# Mutating a nanobody against a KTSC domain protein

The target is a KTSC domain-containing protein from *Paraburkholderia eburnea*.

Target sequence: MTMTPVVSRIFAEIGYDPATRQMKVRFRDGRVHIHRRVPAFVYERFIESPRKYAYYQSKVERHYPAGYHEAEDHLED

Starting nanobody, numbered sequentially along the chain: QVQLQESGGGLVQPGGSLRLSCAASGTDANLDAMGWYRQAPGKERELVASILGDNNIYYAESVEGRFTISRDNVKNTLYLQMNSLKPEDTAMYYCRDFITNSWGQGTQVTVSS

The two are predicted to dock like this:
Amino acid sequence: MTMTPVVSRIFAEIGYDPATRQMKVRFRDGRVHIHRRVPAFVYERFIESPRKYAYYQSKVERHYPAGYHEAEDHLED
Amino acid sequence: QVQLQESGGGLVQPGGSLRLSCAASGTDANLDAMGWYRQAPGKERELVASILGDNNIYYAESVEGRFTISRDNVKNTLYLQMNSLKPEDTAMYYCRDFITNSWGQGTQVTVSS
């Protein structure tokens, strides 16, 4: 799944796979959420939203709740 | 460039409290995406708490309900209020700015009888 960096204080990058309808969200702190059965138009609107966190809460989390995945830990020396 | 300096660590008995501070300075200093990490001897550094944007707050399960992250944008200071401390909380605590990927030097917290 290709991850797209975004300009956001909350999200670092967002990815979507239209074949599996999975959306992956990486937060600035490294946490990763995977959302299943996400329609492509939800992702497209999310990516283009000027208020990404509000969109995420109201349209993504509410309707397509995440299966939790442990944060990917990347410590840079 | 951002410089981060932690303070407020120390020795405390189990059940005690400490408040850690992380002062941010430099031309890029802000508190838009900040976190606290800890590293116990022989362990990997782990995320303890974070605050992203205005109100996205995360706590590790091991500290939820006992620790509170907050910030003061006037003082450019991030806080970690640690209550009901346990020996397992003994570690070096670091603050991190996720935007600039900057770390402080750490402050030691030791919880022991």

All structures and binding effects here are computed, not measured.

## 1. N101Y

Asn101, in the nanobody's CDR3, has no stable contact with the target. What does tyrosine do here?

Prediction: Computed binding goes down, so the starting design remains the current lead. The variant cannot be placed reliably on the target, and the contacts do not explain why.

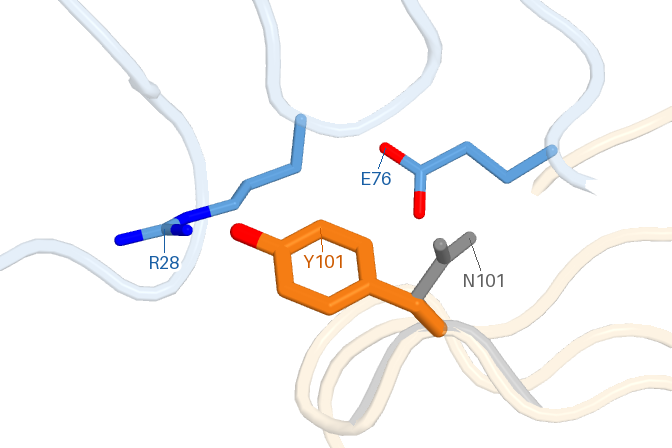
N101Y overlaid on the earlier pose, with the old side chain gray, the new one orange, and target Arg28 and Glu76 blue. Each close-up shows one of several predicted models, with close polar atoms joined by dashes; the discussion ignores those that don't recur across predictions.

## 2. S50G+G53F

In CDR2, Ser50 rests against target Asp29 and hydrogen-bonds to it, while Gly53 grazes target Arg9 and Ile10. What if the first shrinks and the second grows?

Prediction: The pair is expected to reduce affinity and is dropped. No trustworthy pose emerges. A lost hydrogen bond, crowding by phenylalanine, or both could be responsible.

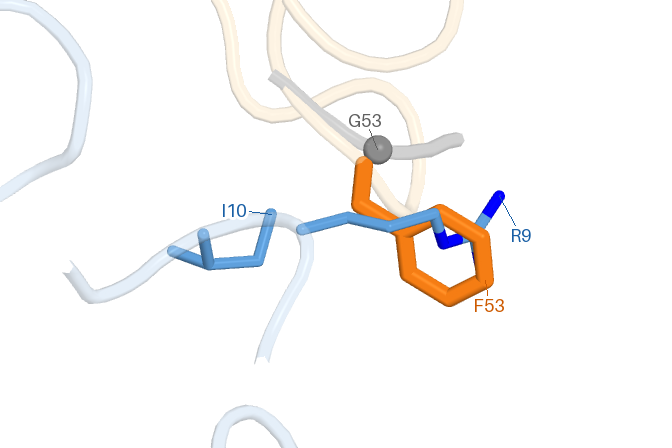
G53F overlaid on the earlier pose, beside target Arg9 and Ile10.

## 3. G53T

What happens when only Gly53, lightly touching target Arg9 and Ile10, becomes threonine?

Prediction: This variant is predicted to bind more weakly and is set aside. Its placement is uncertain, but CDR2 may need glycine's small size or backbone freedom here.

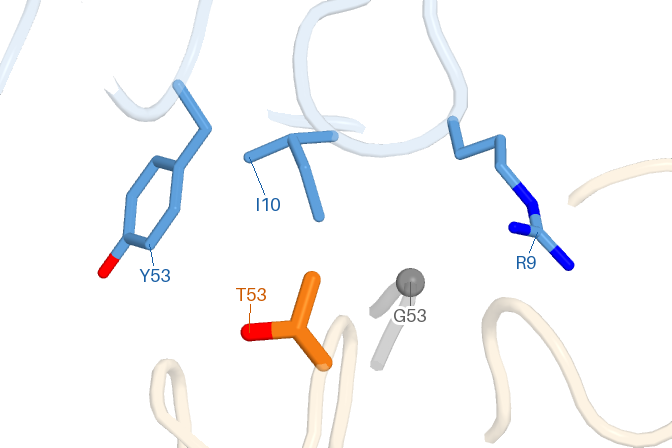
G53T with target Arg9, Ile10 and Tyr53.

## 4. R96F

Arg96 in CDR3 only brushes target His74. How does an aromatic ring fare in its place?

Prediction: The variant is expected to be a weaker binder, so Arg96 stays. There is no dependable pose, and the faint original contact does not account for the loss.

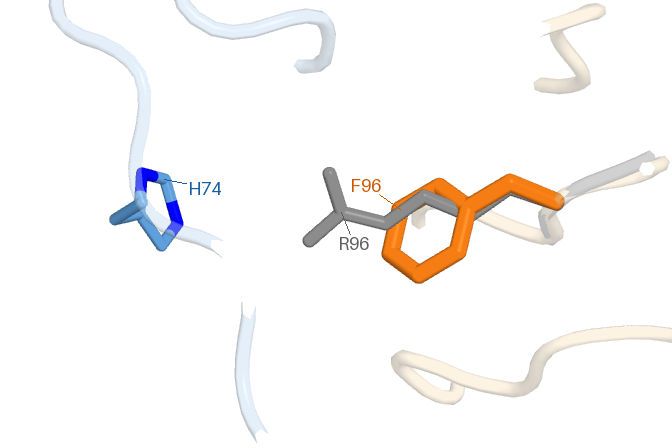
R96F overlaid on the earlier pose, beside target His74.

## 5. D54N+Y58H

In CDR2, Asp54 forms a salt bridge with target Arg9, and Tyr58 lies against target Arg31. What follows from a neutral amide and a smaller ring?

Prediction: Computed binding is essentially unchanged, and neither mutation is adopted. Asn54 hydrogen-bonds to Arg9 and His58 still meets Arg31, so each probably preserves much of its predecessor's role.

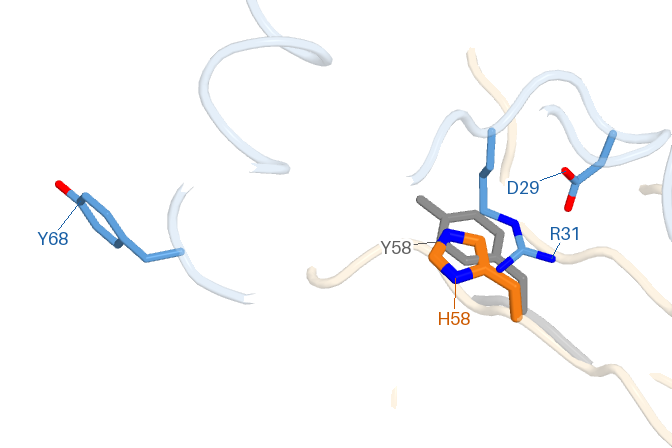
Y58H with target Asp29, Arg31 and Tyr68.

## 6. S50L

Ser50 hydrogen-bonds to target Asp29. What is the effect of a larger, nonpolar leucine?

Prediction: The mutation is expected to reduce affinity and is discarded. The complex is not confidently modelled. Leucine lacks the hydroxyl and may press hydrocarbon against Asp29's charge.

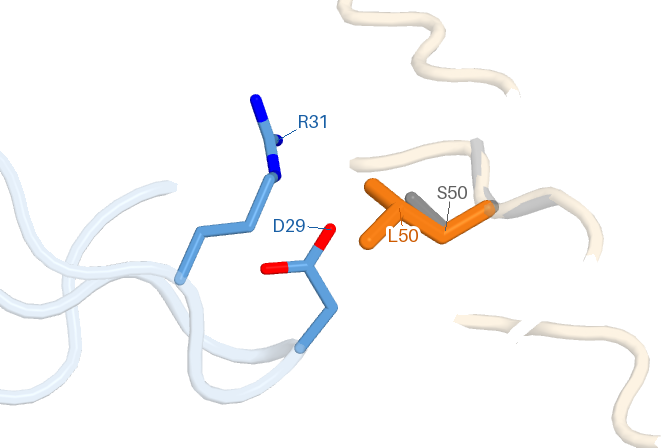
S50L overlaid on the earlier pose, beside target Asp29 and Arg31.

## 7. N56L

Asn56 in CDR2 hydrogen-bonds to target Arg31 and Tyr53 and leans on the latter. What does leucine do at this position?

Prediction: The variant is predicted to bind more tightly and becomes the current lead. Leu56 gives up the hydrogen bonds and nestles against target Ile10, Phe27 and Tyr53. This largely hydrophobic patch probably suits leucine better than an amide, which must shed water to bind.

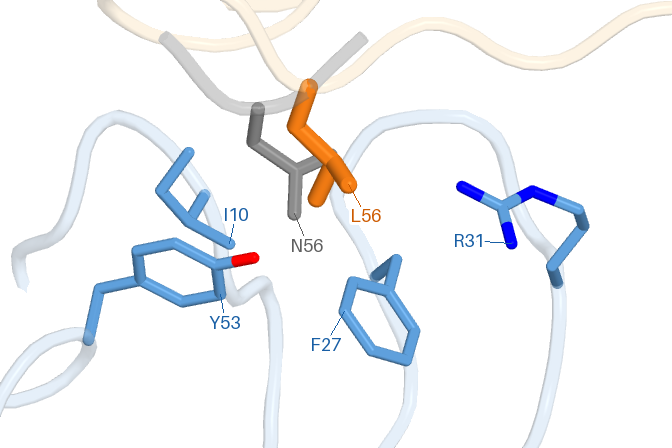
N56L with target Ile10, Phe27, Arg31 and Tyr53.

## 8. D32P+Y58H

Asp32 in CDR1 lies against target Arg9 and forms a salt bridge with it, while Tyr58 contacts target Arg31. How do proline and histidine compare?

Prediction: Computed binding goes up, and both mutations join N56L in the current lead. Pro32 touches Arg9 without the salt bridge, and His58 stays against Arg31. Proline may stiffen CDR1 usefully, but neither mutation is tested alone, so the credit cannot be assigned.

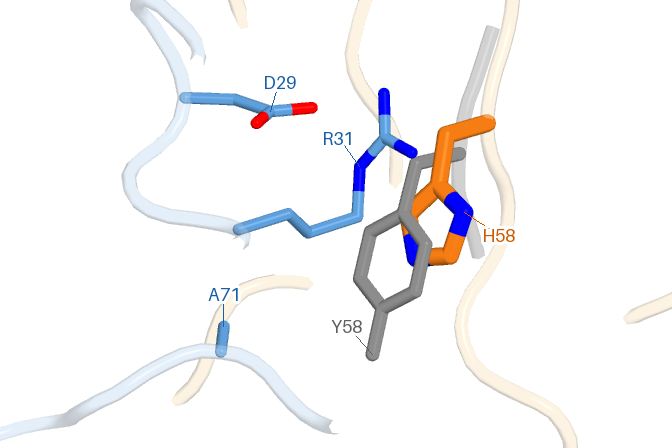
Y58H with target Asp29, Arg31 and Ala71.

## 9. I99H

Ile99 in CDR3 sits against target Arg28. What if it becomes histidine?

Prediction: A weaker binder is expected, so Ile99 stays. His99 makes no lasting target contact. Nanobody Tyr37 gains a hydrogen bond to the target's Asp29 backbone and Leu47 reaches target Arg31, but Ala33 loses target Arg28 and Leu52 loses target Ile10. Nonpolar packing along Arg28 may steady these neighboring contacts.

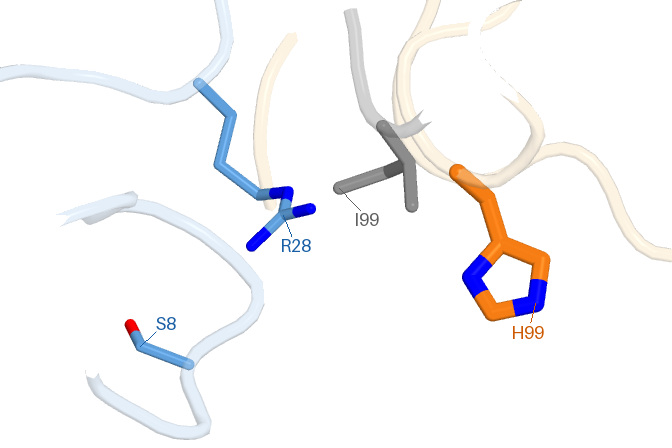
I99H with target Ser8 and Arg28.

## 10. A33D

Ala33 in CDR1 touches target Arg28. How does an aspartate fare beside that positive charge?

Prediction: Computed binding goes down sharply, and the current lead stands. No reliable pose is found. The space may be too tight for a carboxylate, despite the opposite charge nearby.

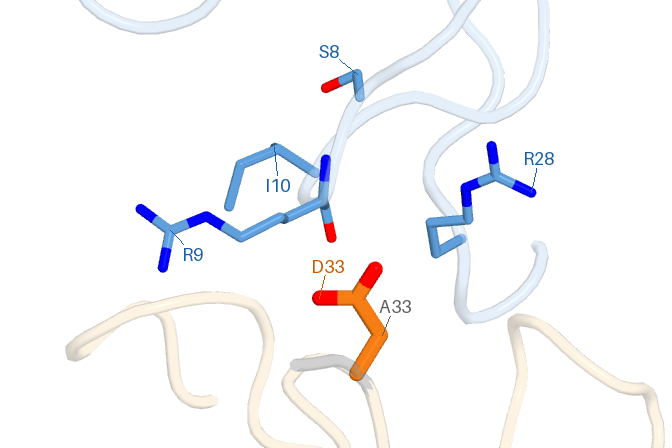
A33D overlaid on the earlier pose, beside target Ser8, Arg9, Ile10 and Arg28.

## 11. P32K+S50R

Pro32 contacts target Arg9, and Ser50 hydrogen-bonds to target Asp29. What comes of making both long and positively charged?

Prediction: The pair is expected to reduce affinity greatly and is dropped. The binding geometry is unresolved. Lysine may repel Arg9 and arginine may not fit beside Asp29, though their effects cannot be separated.

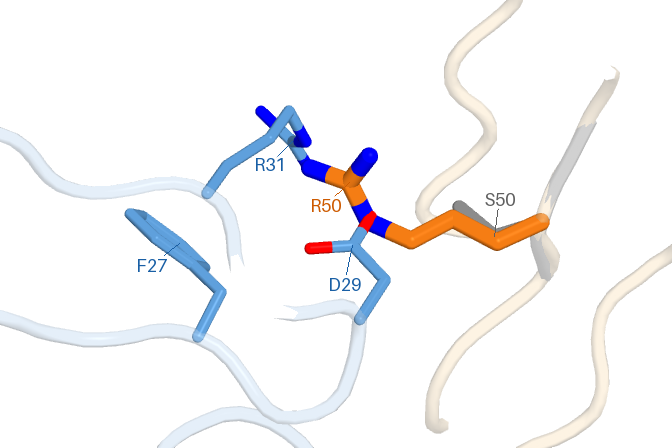
S50R overlaid on the earlier pose, beside target Phe27, Asp29 and Arg31.

## 12. L52Q+G53T

Leu52 in CDR2 sits among target Ile10, Phe27, Arg28 and Asp29, while Gly53 skims target Arg9 and Ile10. What do polar replacements do?

Prediction: The variant is predicted to bind far more weakly and is not kept. It has no convincing pose. Glutamine may spoil hydrophobic packing, but G53T alone was already unfavorable in the starting design and could contribute.

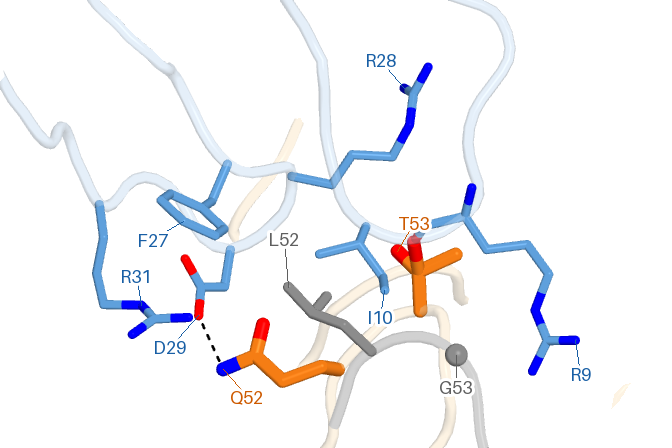
L52Q+G53T with target Arg9, Ile10, Phe27, Arg28, Asp29 and Arg31.

## 13. S50I

What if branched isoleucine replaces Ser50, the hydrogen-bond partner of target Asp29?

Prediction: A much weaker binder is expected, and Ser50 stays. Its position on the target is uncertain. As with leucine, added bulk and a missing hydroxyl are plausible causes.

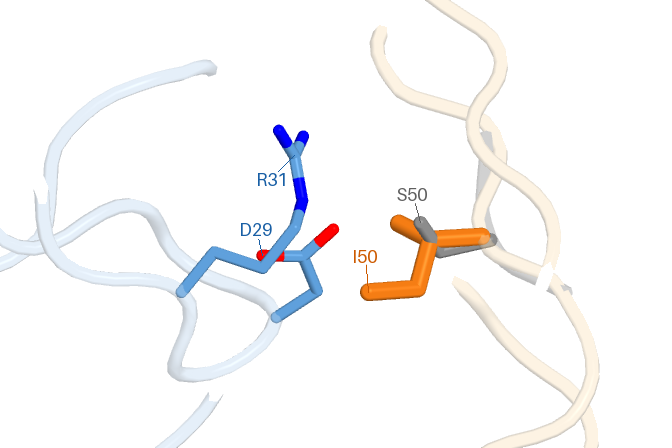
S50I overlaid on the earlier pose, beside target Asp29 and Arg31.

## 14. F98D

Phe98 in CDR3 rests on target Arg28 and Asp29. What happens when aspartate replaces it?

Prediction: Computed binding goes down steeply, leaving the current lead unchanged. The variant cannot be positioned with confidence. Repulsion from Asp29, or the cost of burying a charge, may outweigh any attraction to Arg28.

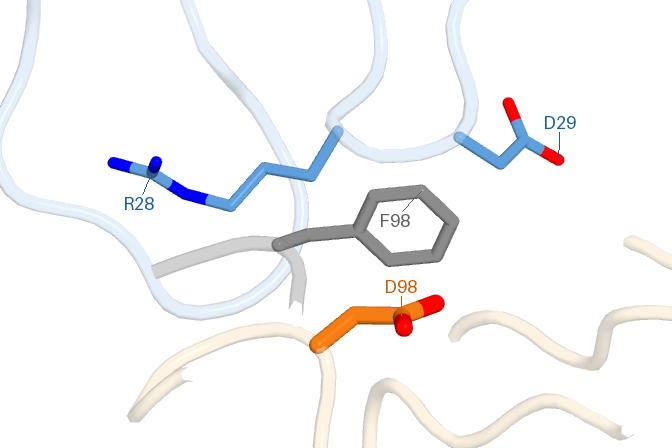
F98D with target Arg28 and Asp29.

## 15. I99T

Ile99 lies along target Arg28. How does the smaller, hydroxyl-bearing threonine compare?

Prediction: The mutation is expected to reduce affinity and is left out. Thr99 hydrogen-bonds to Arg28, but nanobody Leu52 loses target Ile10, as it does with I99H. The new bond apparently does not repay the lost packing.

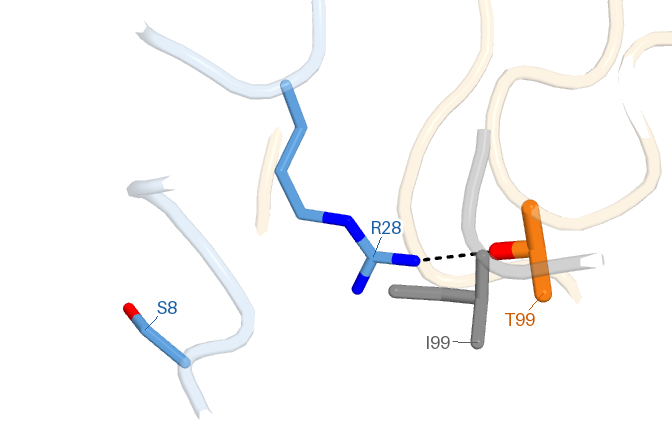
I99T with target Ser8 and Arg28.

## 16. L52E

Leu52 contacts target Ile10, Phe27, Arg28 and Asp29. What does glutamate do among them?

Prediction: This variant is predicted to bind much more weakly, so Leu52 stays. No credible pose results. Glutamate would probably bury a charge against hydrophobic residues, close to the like charge of Asp29.

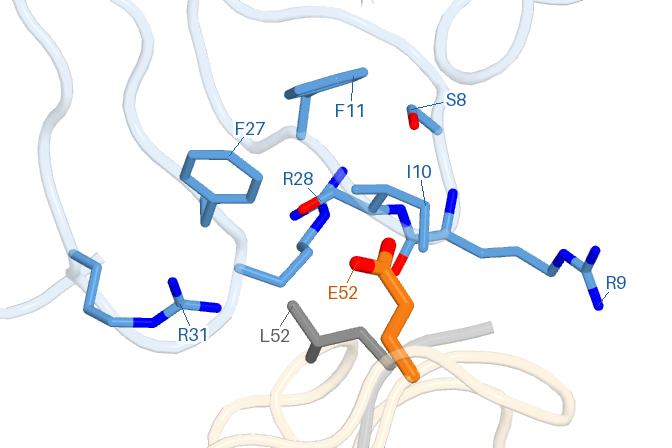
L52E overlaid on the earlier pose, beside target residues including Ile10, Phe27 and Arg28.

## 17. F98G

Phe98 lies against target Arg28 and Asp29. What follows from removing its side chain altogether?

Prediction: The mutation is expected to enhance affinity and enters the current lead. Gly98 hardly reaches Arg28, but nanobody Tyr37 and Arg96 now hydrogen-bond to the target backbone at Asp29 and Arg28, respectively, and Leu47 meets target Arg31. Removing the ring may let this target loop settle closer, without the charge that aspartate brings.

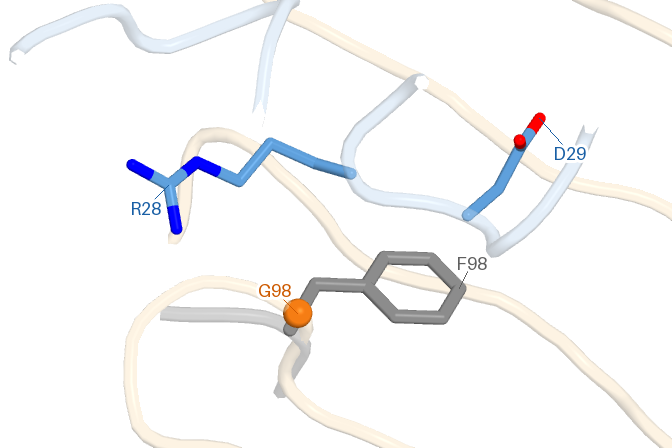
F98G with target Arg28 and Asp29.

## The resulting design and what the target asks of it

The best design carries D32P+N56L+Y58H+F98G. Its interface is confidently modelled, and it is predicted to bind far more tightly than the starting nanobody.

Final sequence: QVQLQESGGGLVQPGGSLRLSCAASGTDANLPAMGWYRQAPGKERELVASILGDNLIHYAESVEGRFTISRDNVKNTLYLQMNSLKPEDTAMYYCRDGITNSWGQGTQVTVSS

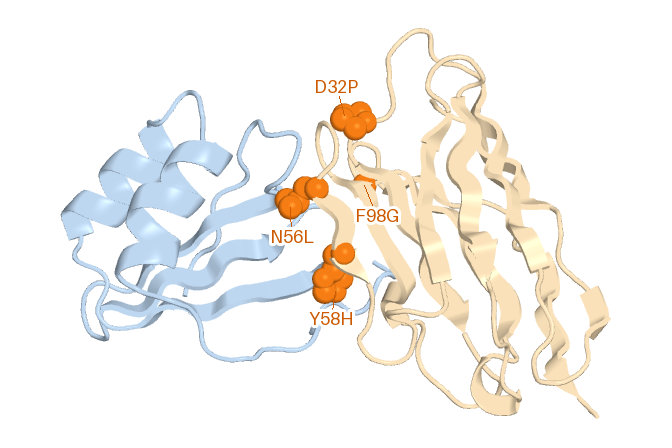
The whole final complex, with the target pale blue, the nanobody pale orange and the side chains that differ from the start as orange spheres.

The predictions favor a hydrophobic center in CDR2, with Leu52 against target Ile10 and Phe27, and Leu56 against target Ile10 and Tyr53. Alongside it, nanobody Pro32 and Asp54 engage target Arg9 through packing and a salt bridge, while Leu47 and His58 contact target Arg31. Framework Tyr37 and Arg45 rest on target Leu75.

Around the target's Arg28 and Asp29, they favor small, uncharged nanobody residues: Ala33, Gly98 and a hydrogen-bonding Ser50. Glycine at 98 appears to give nanobody Tyr37 and Arg96 access to the target backbone, while nonpolar Ile99 lies along Arg28.

They disfavor bulk at nanobody positions 50 and 53, acidic residues at 33, 52 and 98, polar replacements at 99, and the aromatic residues tried at 96 and 101. Although the site is rich in arginine, the predictions favor close fit and well-placed nonpolar side chains over added negative charge.